Designing a minibinder against a Stage 0 sporulation protein A homolog

The target was a bacterial Stage 0 sporulation protein A homolog, possibly a single domain of it, with this sequence: MPKKKIMVIDDNKEFLEELQEMLNLTGYDTVVFSDGTSALKMVSKIKPDVILLDLKLGKKSGFHVASELKRFRKTANIPIIGMTGFYVEKEHAKRMNTVGVKTFLIKPFDSSEAIAKIKAVLKKKK

The starting minibinder had this sequence: QPPRGRTFLERYSQARSPEERRRIRAEAIARYAQYFFGSDDPANRAAVEAFFDRWFARYDALLRQ

This is the structural model for those sequences.
């Protein structure tokens, strides 16, 4: 059985490496991107089963990346799990819901919480 | 050339002394405090310590399976 493929988009190198290592050890095939532009260029080739998307990507917002993913038919159906800061403001969550991002992890989150969310979105694809 | 990209969890697992282990943990907590909260404020340190310790516990369990 081919491993499920996870794409992680976050601008912190240490966090990306820790999350990639953890997900790979759990049995996923994980690819990481430190910026949204690079991820958007590669997503159709990588064909991830799930995208973990940091909602605060330095200069470029996670909202823009999510919006672009949802606009193209080839990527619109890939589940997106938002990763957001300690405080999730009502308007931030509302903005993400408008582009179809409805599942979130609040940093700092446990690795078990991340894995549970990934499993849940993968089950809904069947 | 030795990998410079070893994760904090891998370095922590492979540390050969209590002093090295403490240094790695302190470094990781400081870096993640800055990343998660924008500061190494004592008020946020407990959350970052819990993050590191829980991630390590799972990492260690996966290595043992």
């Amino acid at each position: 059985m081919p491993k499920k493929k996870i794409m992680v988009i976050d601008d912190n190198k240490e966090f990306l490496e820790e999350l990639q290592e953890m997900l790979n050890l759990t049995g996923y095939d994980t690819v990481v991107f430190s910026d949204g532009t690079s991820a958007l260029k590669m997503v159709s080739k990588i064909k991830p089963d799930v995208i973990l998307l940091d909602l605060k990507l330095g200069k470029k917002s996670g909202f823009h990346v999510a919006s672009e993913l949802k606009r193209f038919r080839k990527t619109a159906n890939i589940p997106i799990i938002g990763m957001t800061g300690f405080y999730v403001e009502k308007e931030h969550a509302k903005r993400m819901n408008t582009v179809g991002v409805k599942t979130f992890l609040i940093k700092p989150f446990d690795s078990s919480e991340a894995i549970a969310k990934i499993k849940a979105v993968l089950k809904k694809k069947k | 050339q030795p990998p410079r990209g070893r994760t904090f969890l891998e370095r922590y697992s492979q540390a050969r002394s209590p002093e090295e282990r403490r240094r790695i943990r302190a470094e990781a907590i400081a870096r993640y405090a800055q990343y998660f909260f924008g500061s190494d404020d004592p008020a946020n340190r407990a959350a970052v310590e819990a993050f590191f310790d829980r991630w390590f516990a799972r990492y260690d369990a996966l290595l043992r399976q």

Every structure and binding outcome described here was computed, and none was measured in an experiment.

Bearing the F36H substitution, the binder was predicted to bind the target far less strongly. In the parent, the best design so far, F36 on the binder's third helix lay against the target's F15, K107 and P108. With histidine, no reliable binding pose emerged. A smaller, more polar ring probably suited this largely nonpolar patch poorly.

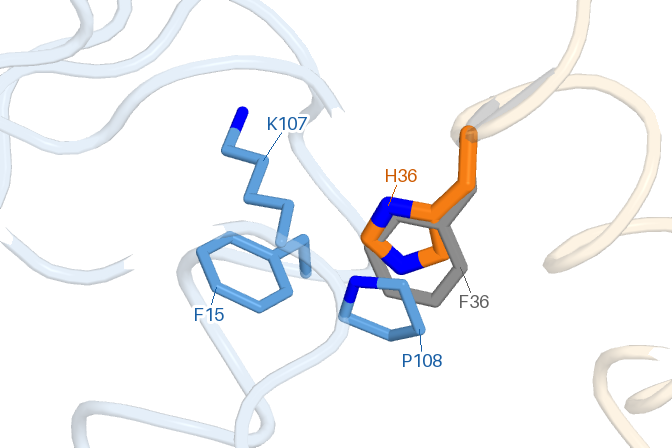
F36H near the target's F15, K107 and P108, with the old side chain gray, the new one orange and target residues blue. Dashes in these pictures mark polar contacts in a single prediction; the description keeps to bonds found in a majority of the models.

We tried Y32F; binding to the target rose, per the model. The tyrosine, also on the third helix, had touched the target's E14 and F15 and hydrogen-bonded to the backbone of E14. Phenylalanine gave up that bond, stayed against F15 and reached the target's E18. The ring apparently mattered more than the hydroxyl, which may have been costly to bury. This candidate became the parent.

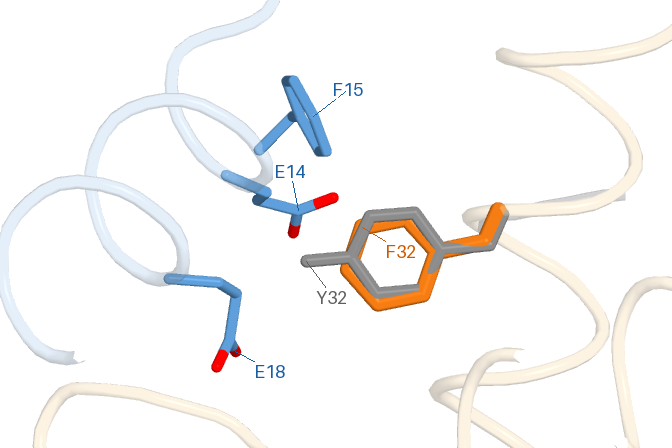
Y32F with the target's E14, F15 and E18.

Next we examined T7Y. Predicted binding was greatly diminished by it. From a binder loop, T7 had nestled against the target's E17, E18 and E21, with a hydrogen bond to E21. The tyrosine candidate had no dependable pose. Both residues carry a hydroxyl, but tyrosine holds it at the end of a bulky ring, which probably fitted badly so close to the target's helix.

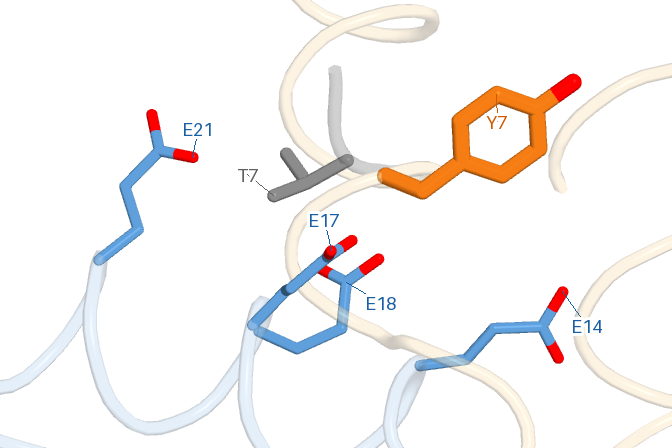
T7Y laid onto the parent's pose, with the target's E14, E17, E18 and E21.

Variant F51D behaved in the model as a compromised binder. On the binder's fourth helix, F51 had rested on the target's F15 and P108. Aspartate touched the target's F109 and D110 instead, bringing its negative charge near D110 and E113. Trading nonpolar contact for likely repulsion would explain the decline.

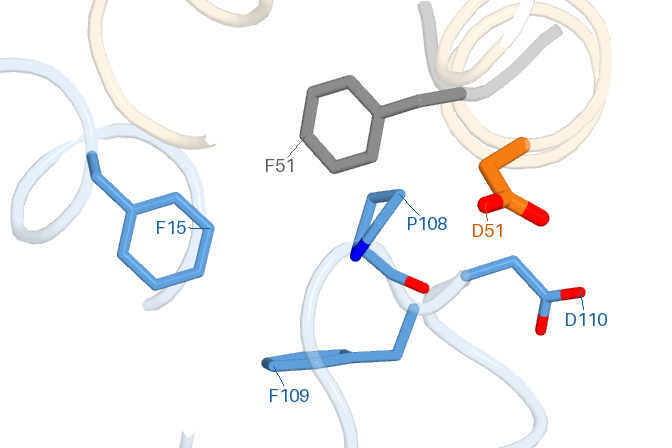
F51D with the target's F15, P108, F109 and D110.

With F37Q, the binder was expected to bind much more weakly. The parent's F37, on the third helix, had met the target's Y87 and P108, and with glutamine the model could not place the binder with confidence. A flexible amide was presumably a poor replacement for a flat, hydrophobic face against those rings.

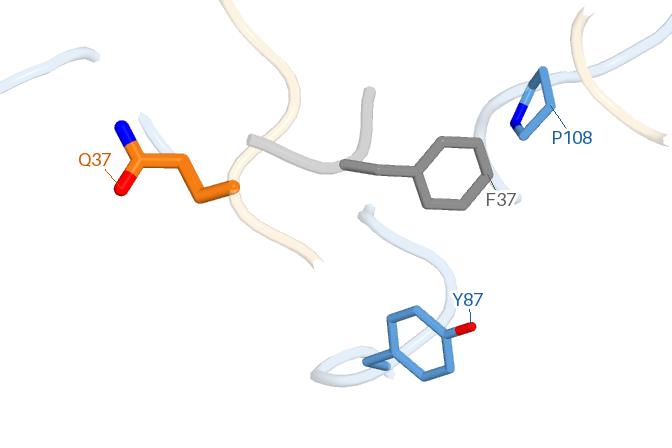
F37Q laid onto the parent's pose, with the target's Y87 and P108.

We tried Y59V; modelled binding dropped sharply. Y59, on the fourth helix, had lain along the target's E21 and L25 and hydrogen-bonded to E21. Valine made no lasting contact, and seemed too short to span the gap. The binder's F8, F37 and F51 also lost contacts, suggesting that the disturbance spread across the interface.

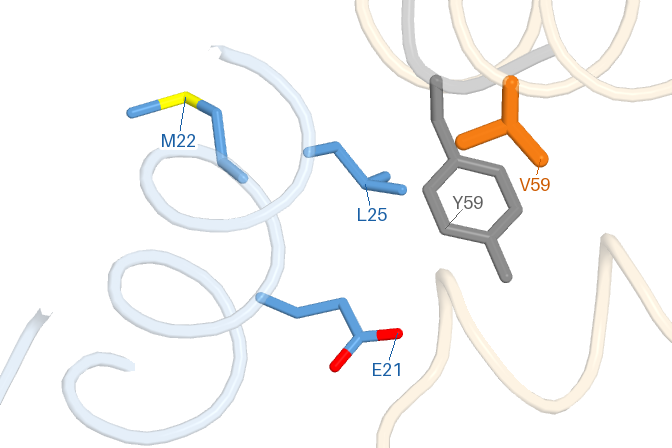
Y59V with the target's E21, M22 and L25.

Here we examined R31K/R54H/Y59F. Predicted binding was diminished by the combination. On the third helix, K31 kept the arginine's salt bridge to the target's E14 but lost the accompanying packing. On the fourth, H54 hydrogen-bonded to the target's D110, which R54 had only grazed. F59 still lay against the target's E21 and L25, without the hydrogen bond to E21. The losses may have outweighed the gain, though the effects could not be separated.

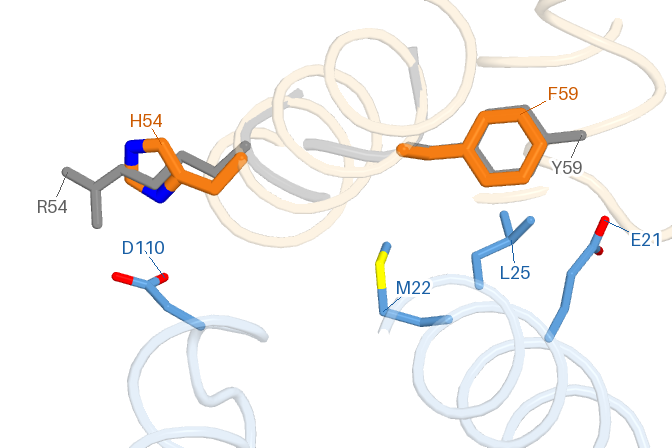
Y59F and R54H with the target's E21, M22, L25 and D110.

Variant E10M/F32L/L62H behaved as a severely compromised binder in the prediction, with no trustworthy pose. Methionine removed a negative charge on the binder's second helix near the target's E21, which might have helped. But leucine replaced the ring that met the target's F15 and E18, and histidine put a polar group where L62, on the fourth helix, had touched the target's L25. Either could have outweighed any benefit.

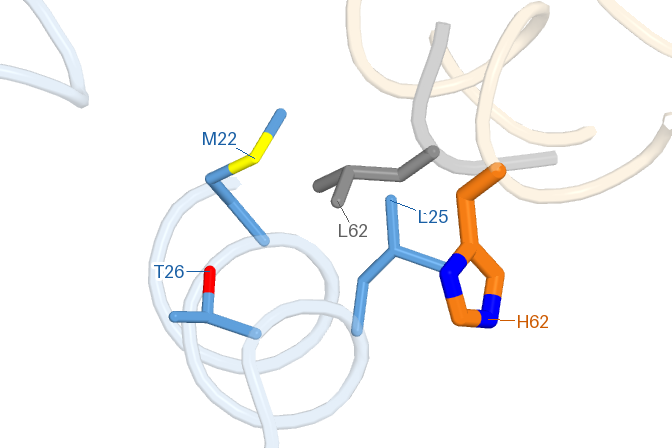
L62H with the target's M22, L25 and T26.

Bearing F36N, the binder was computed to bind far less strongly. Where phenylalanine had covered the target's F15, K107 and P108, asparagine merely brushed N12 and K107. The binder's neighboring Y35 also lost its contact with the target's F15. As with histidine, a smaller polar side chain seemed unable to fill this site.

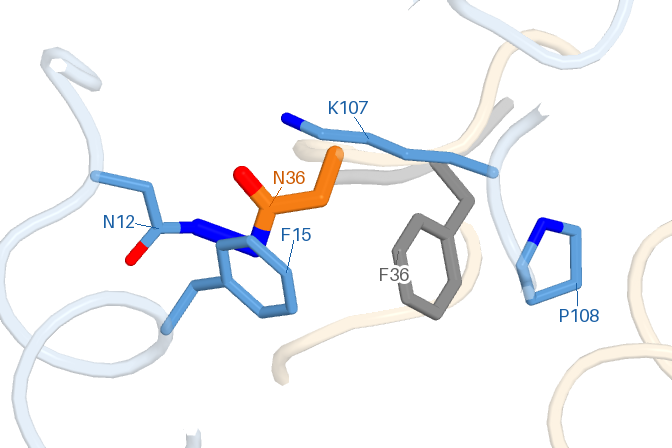
F36N with the target's N12, F15, K107 and P108.

We tried R6E; binding fell steeply, per the model. R6, on the binder's first helix, had made only glancing contact with the target's E17, and glutamate made no steady contact. The binder's F8 and F51 lost their contacts with the target's E14 and F15, respectively. So faint an original contact did not explain so large an effect, although reversing a charge near the target's glutamate-rich helix could have caused repulsion at a distance.

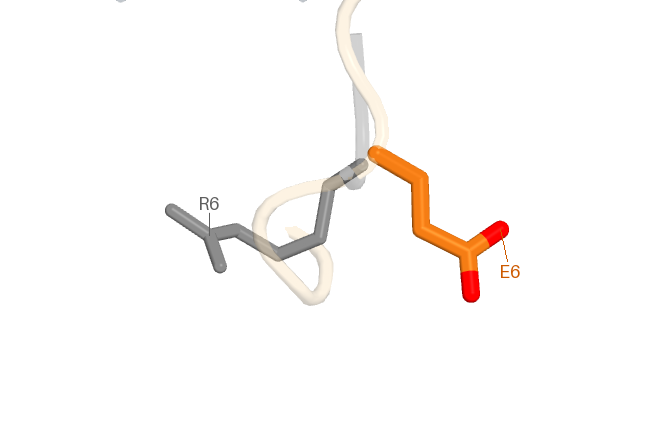
R6E, with no target residue close enough to be drawn.

We then examined F36V/R58Y/Y59L. Predicted binding was strongly diminished, and no convincing pose remained. Valine replaced the ring against the target's F15, K107 and P108, while leucine removed the ring and hydroxyl beside its E21. On the fourth helix, tyrosine replaced an arginine that had lain against the target's M22 and I115. The result fitted the earlier sensitivity of positions 36 and 59, without singling out either.

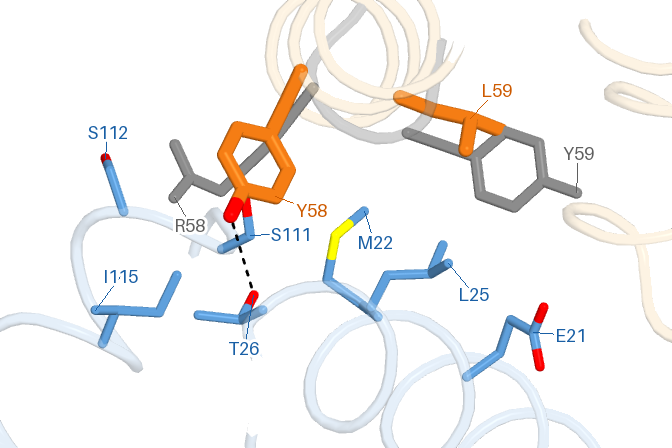
R58Y and Y59L with the target's E21, M22, L25, T26, S111, S112 and I115.

Variant L9F/F36M/R58K behaved in the model as a much poorer binder, again without a reliable pose. L9, on the second helix, had hydrogen-bonded to the target's E18 through its backbone, a bond that phenylalanine could in principle keep. Lysine preserved the charge at position 58, beside the target's M22 and I115. Methionine kept position 36 hydrophobic but lacked its ring, a plausible cause that this combination could not confirm.

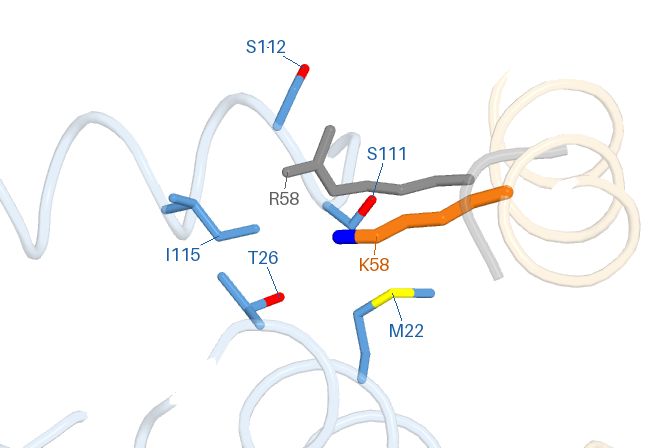
R58K laid onto the parent's pose, with the target's M22, T26, S111, S112 and I115.

Carrying L9Q/E10R/L63F, the binder was predicted to bind far more weakly, and its placement became uncertain. Arginine at position 10 might have been expected to attract the target's E21. However, glutamine made position 9 polar beside the target's E18, and phenylalanine added bulk where L63, on the fourth helix, had touched the target's L25. The contacts did not reveal which substitution did the damage.

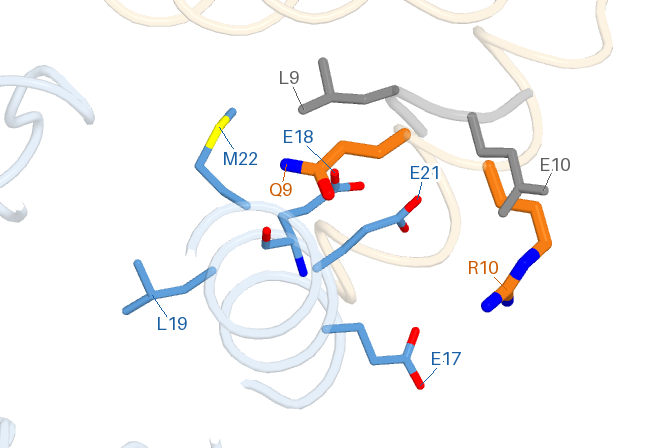
L9Q and E10R laid onto the parent's pose, with the target's E17, E18, L19, E21 and M22.

We tried F51W; binding rose, per the model. Phenylalanine had touched the target's F15 and P108. Tryptophan kept the P108 contact, gave up F15 and added a hydrogen bond to the backbone of the target's F109. Its indole offers both a broad nonpolar face and an NH donor, which probably suited this site where aspartate had not. This candidate became the parent, carrying Y32F with it.

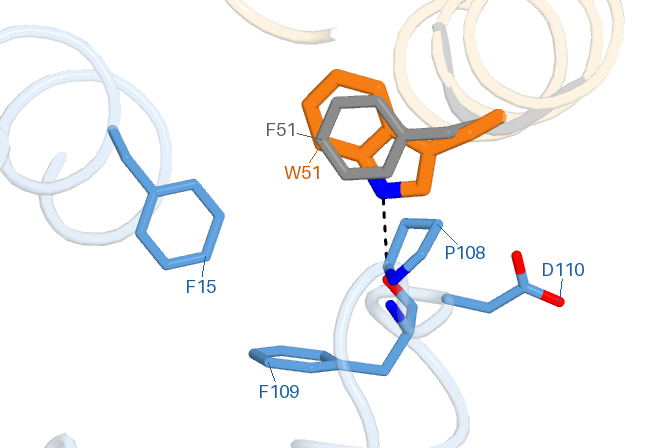
F51W with the target's F15, P108, F109 and D110.

Here we examined P3A/E10G/I29A. Predicted binding was enhanced by the set. A3, on the first helix, just reached the target's E21, whereas proline had made no steady contact. Glycine removed the binder's negative charge near that same glutamate, and position 29, on the third helix, had no steady target contact before or after. Elsewhere, the binder's T7 regained its hydrogen bond to the target's E21, and its R31 and W51 settled against the target's E14 and F15, respectively.

Relief of repulsion was a reasonable explanation, but no substitution was isolated, and the earlier combinations that removed this charge had fared badly. All three substitutions passed into the new parent.

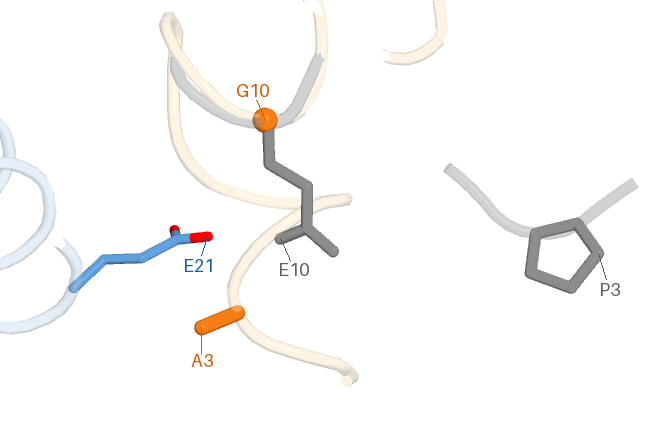
P3A and E10G with the target's E21, the parent laid onto the candidate's pose.

Variant L9Y/F32M/Y35F behaved as a badly compromised binder in the prediction. Y9 only skimmed the target's E18, without the backbone hydrogen bond that L9 had made. M32 kept the target's F15 but lost E14 and E18. On the third helix, F35 still touched the target's N12, F15 and K107, but lacked the hydroxyl that had bonded to its D10 and K107. The binder's W55 and Y59 gained hydrogen bonds to the target's E18, apparently too little to offset these combined losses.

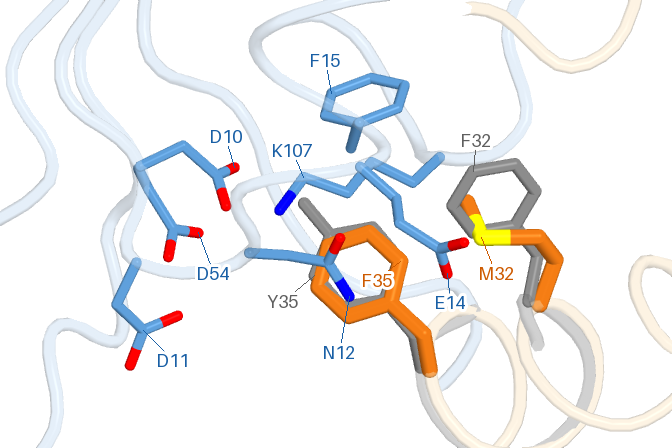
Y35F and F32M with the target's D10, D11, N12, E14, F15, D54 and K107.

Bearing R31Q/F36Q/L63I, the binder was expected to bind far less strongly. Q31 exchanged the salt bridge to the target's E14 for a hydrogen bond, and I63 still touched the target's L25. Q36 retained only the target's P108, losing F15 and K107, while the binder's Y35 lost its hydrogen bond to K107. Position 36 was the likeliest cause, given the single substitutions there, though the lost salt bridge may have contributed.

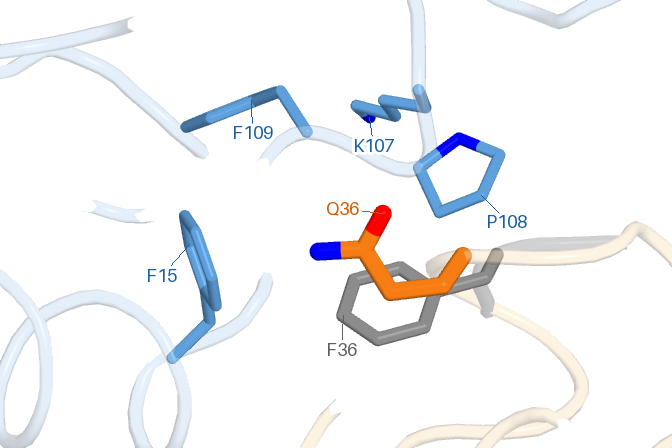
F36Q with the target's F15, K107, P108 and F109.

The best design overall was P3A/E10G/I29A/Y32F/F51W, predicted to bind far better than the starting binder and with a confidently modelled interface. Its sequence was: QPARGRTFLGRYSQARSPEERRRIRAEAAARFAQYFFGSDDPANRAAVEAWFDRWFARYDALLRQ

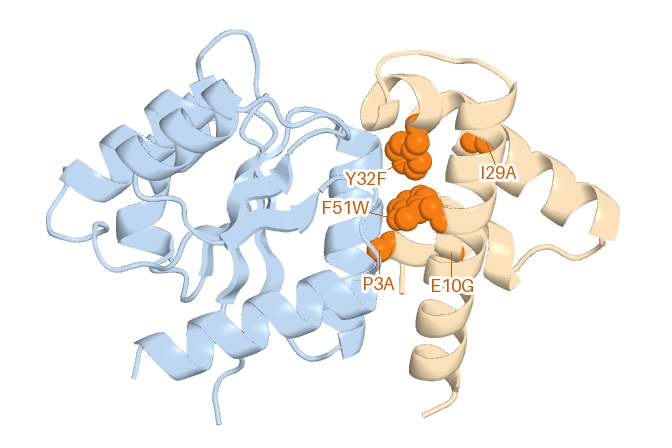
The whole final complex, with the target pale blue, the binder pale orange and side chains that differ from the start as orange spheres.

What the predictions favored, above all, was an aromatic cluster around the target's F15 and P108: phenylalanine at binder positions 32, 36 and 37, and tryptophan at 51. Beside it, the binder's Y35 hydrogen-bonded to the target's D10 and K107. The binder's W55, never varied, reached the target's L19 and M22 and joined W51 in bonding to the backbone of the target's F109.

Along the target's acidic helix, the favored design used a small threonine at 7 and a long tyrosine at 59 to bond to E21, the backbone at 8 and 9 to bond to E18, and arginine at 31 to pair with E14. It also kept the binder's R54 against the target's D110, R58 against its M22 and I115, and leucines at 62 and 63 against its L25. Apart from 7 and 59, these positions were changed only in combinations or not at all, so their individual needs were less certain.

The predictions argued against polar replacements for the rings at 36 and 37, a bulky ring at 7, a short side chain at 59, and negative charge at 6 or 51, near the target's own acidic residues.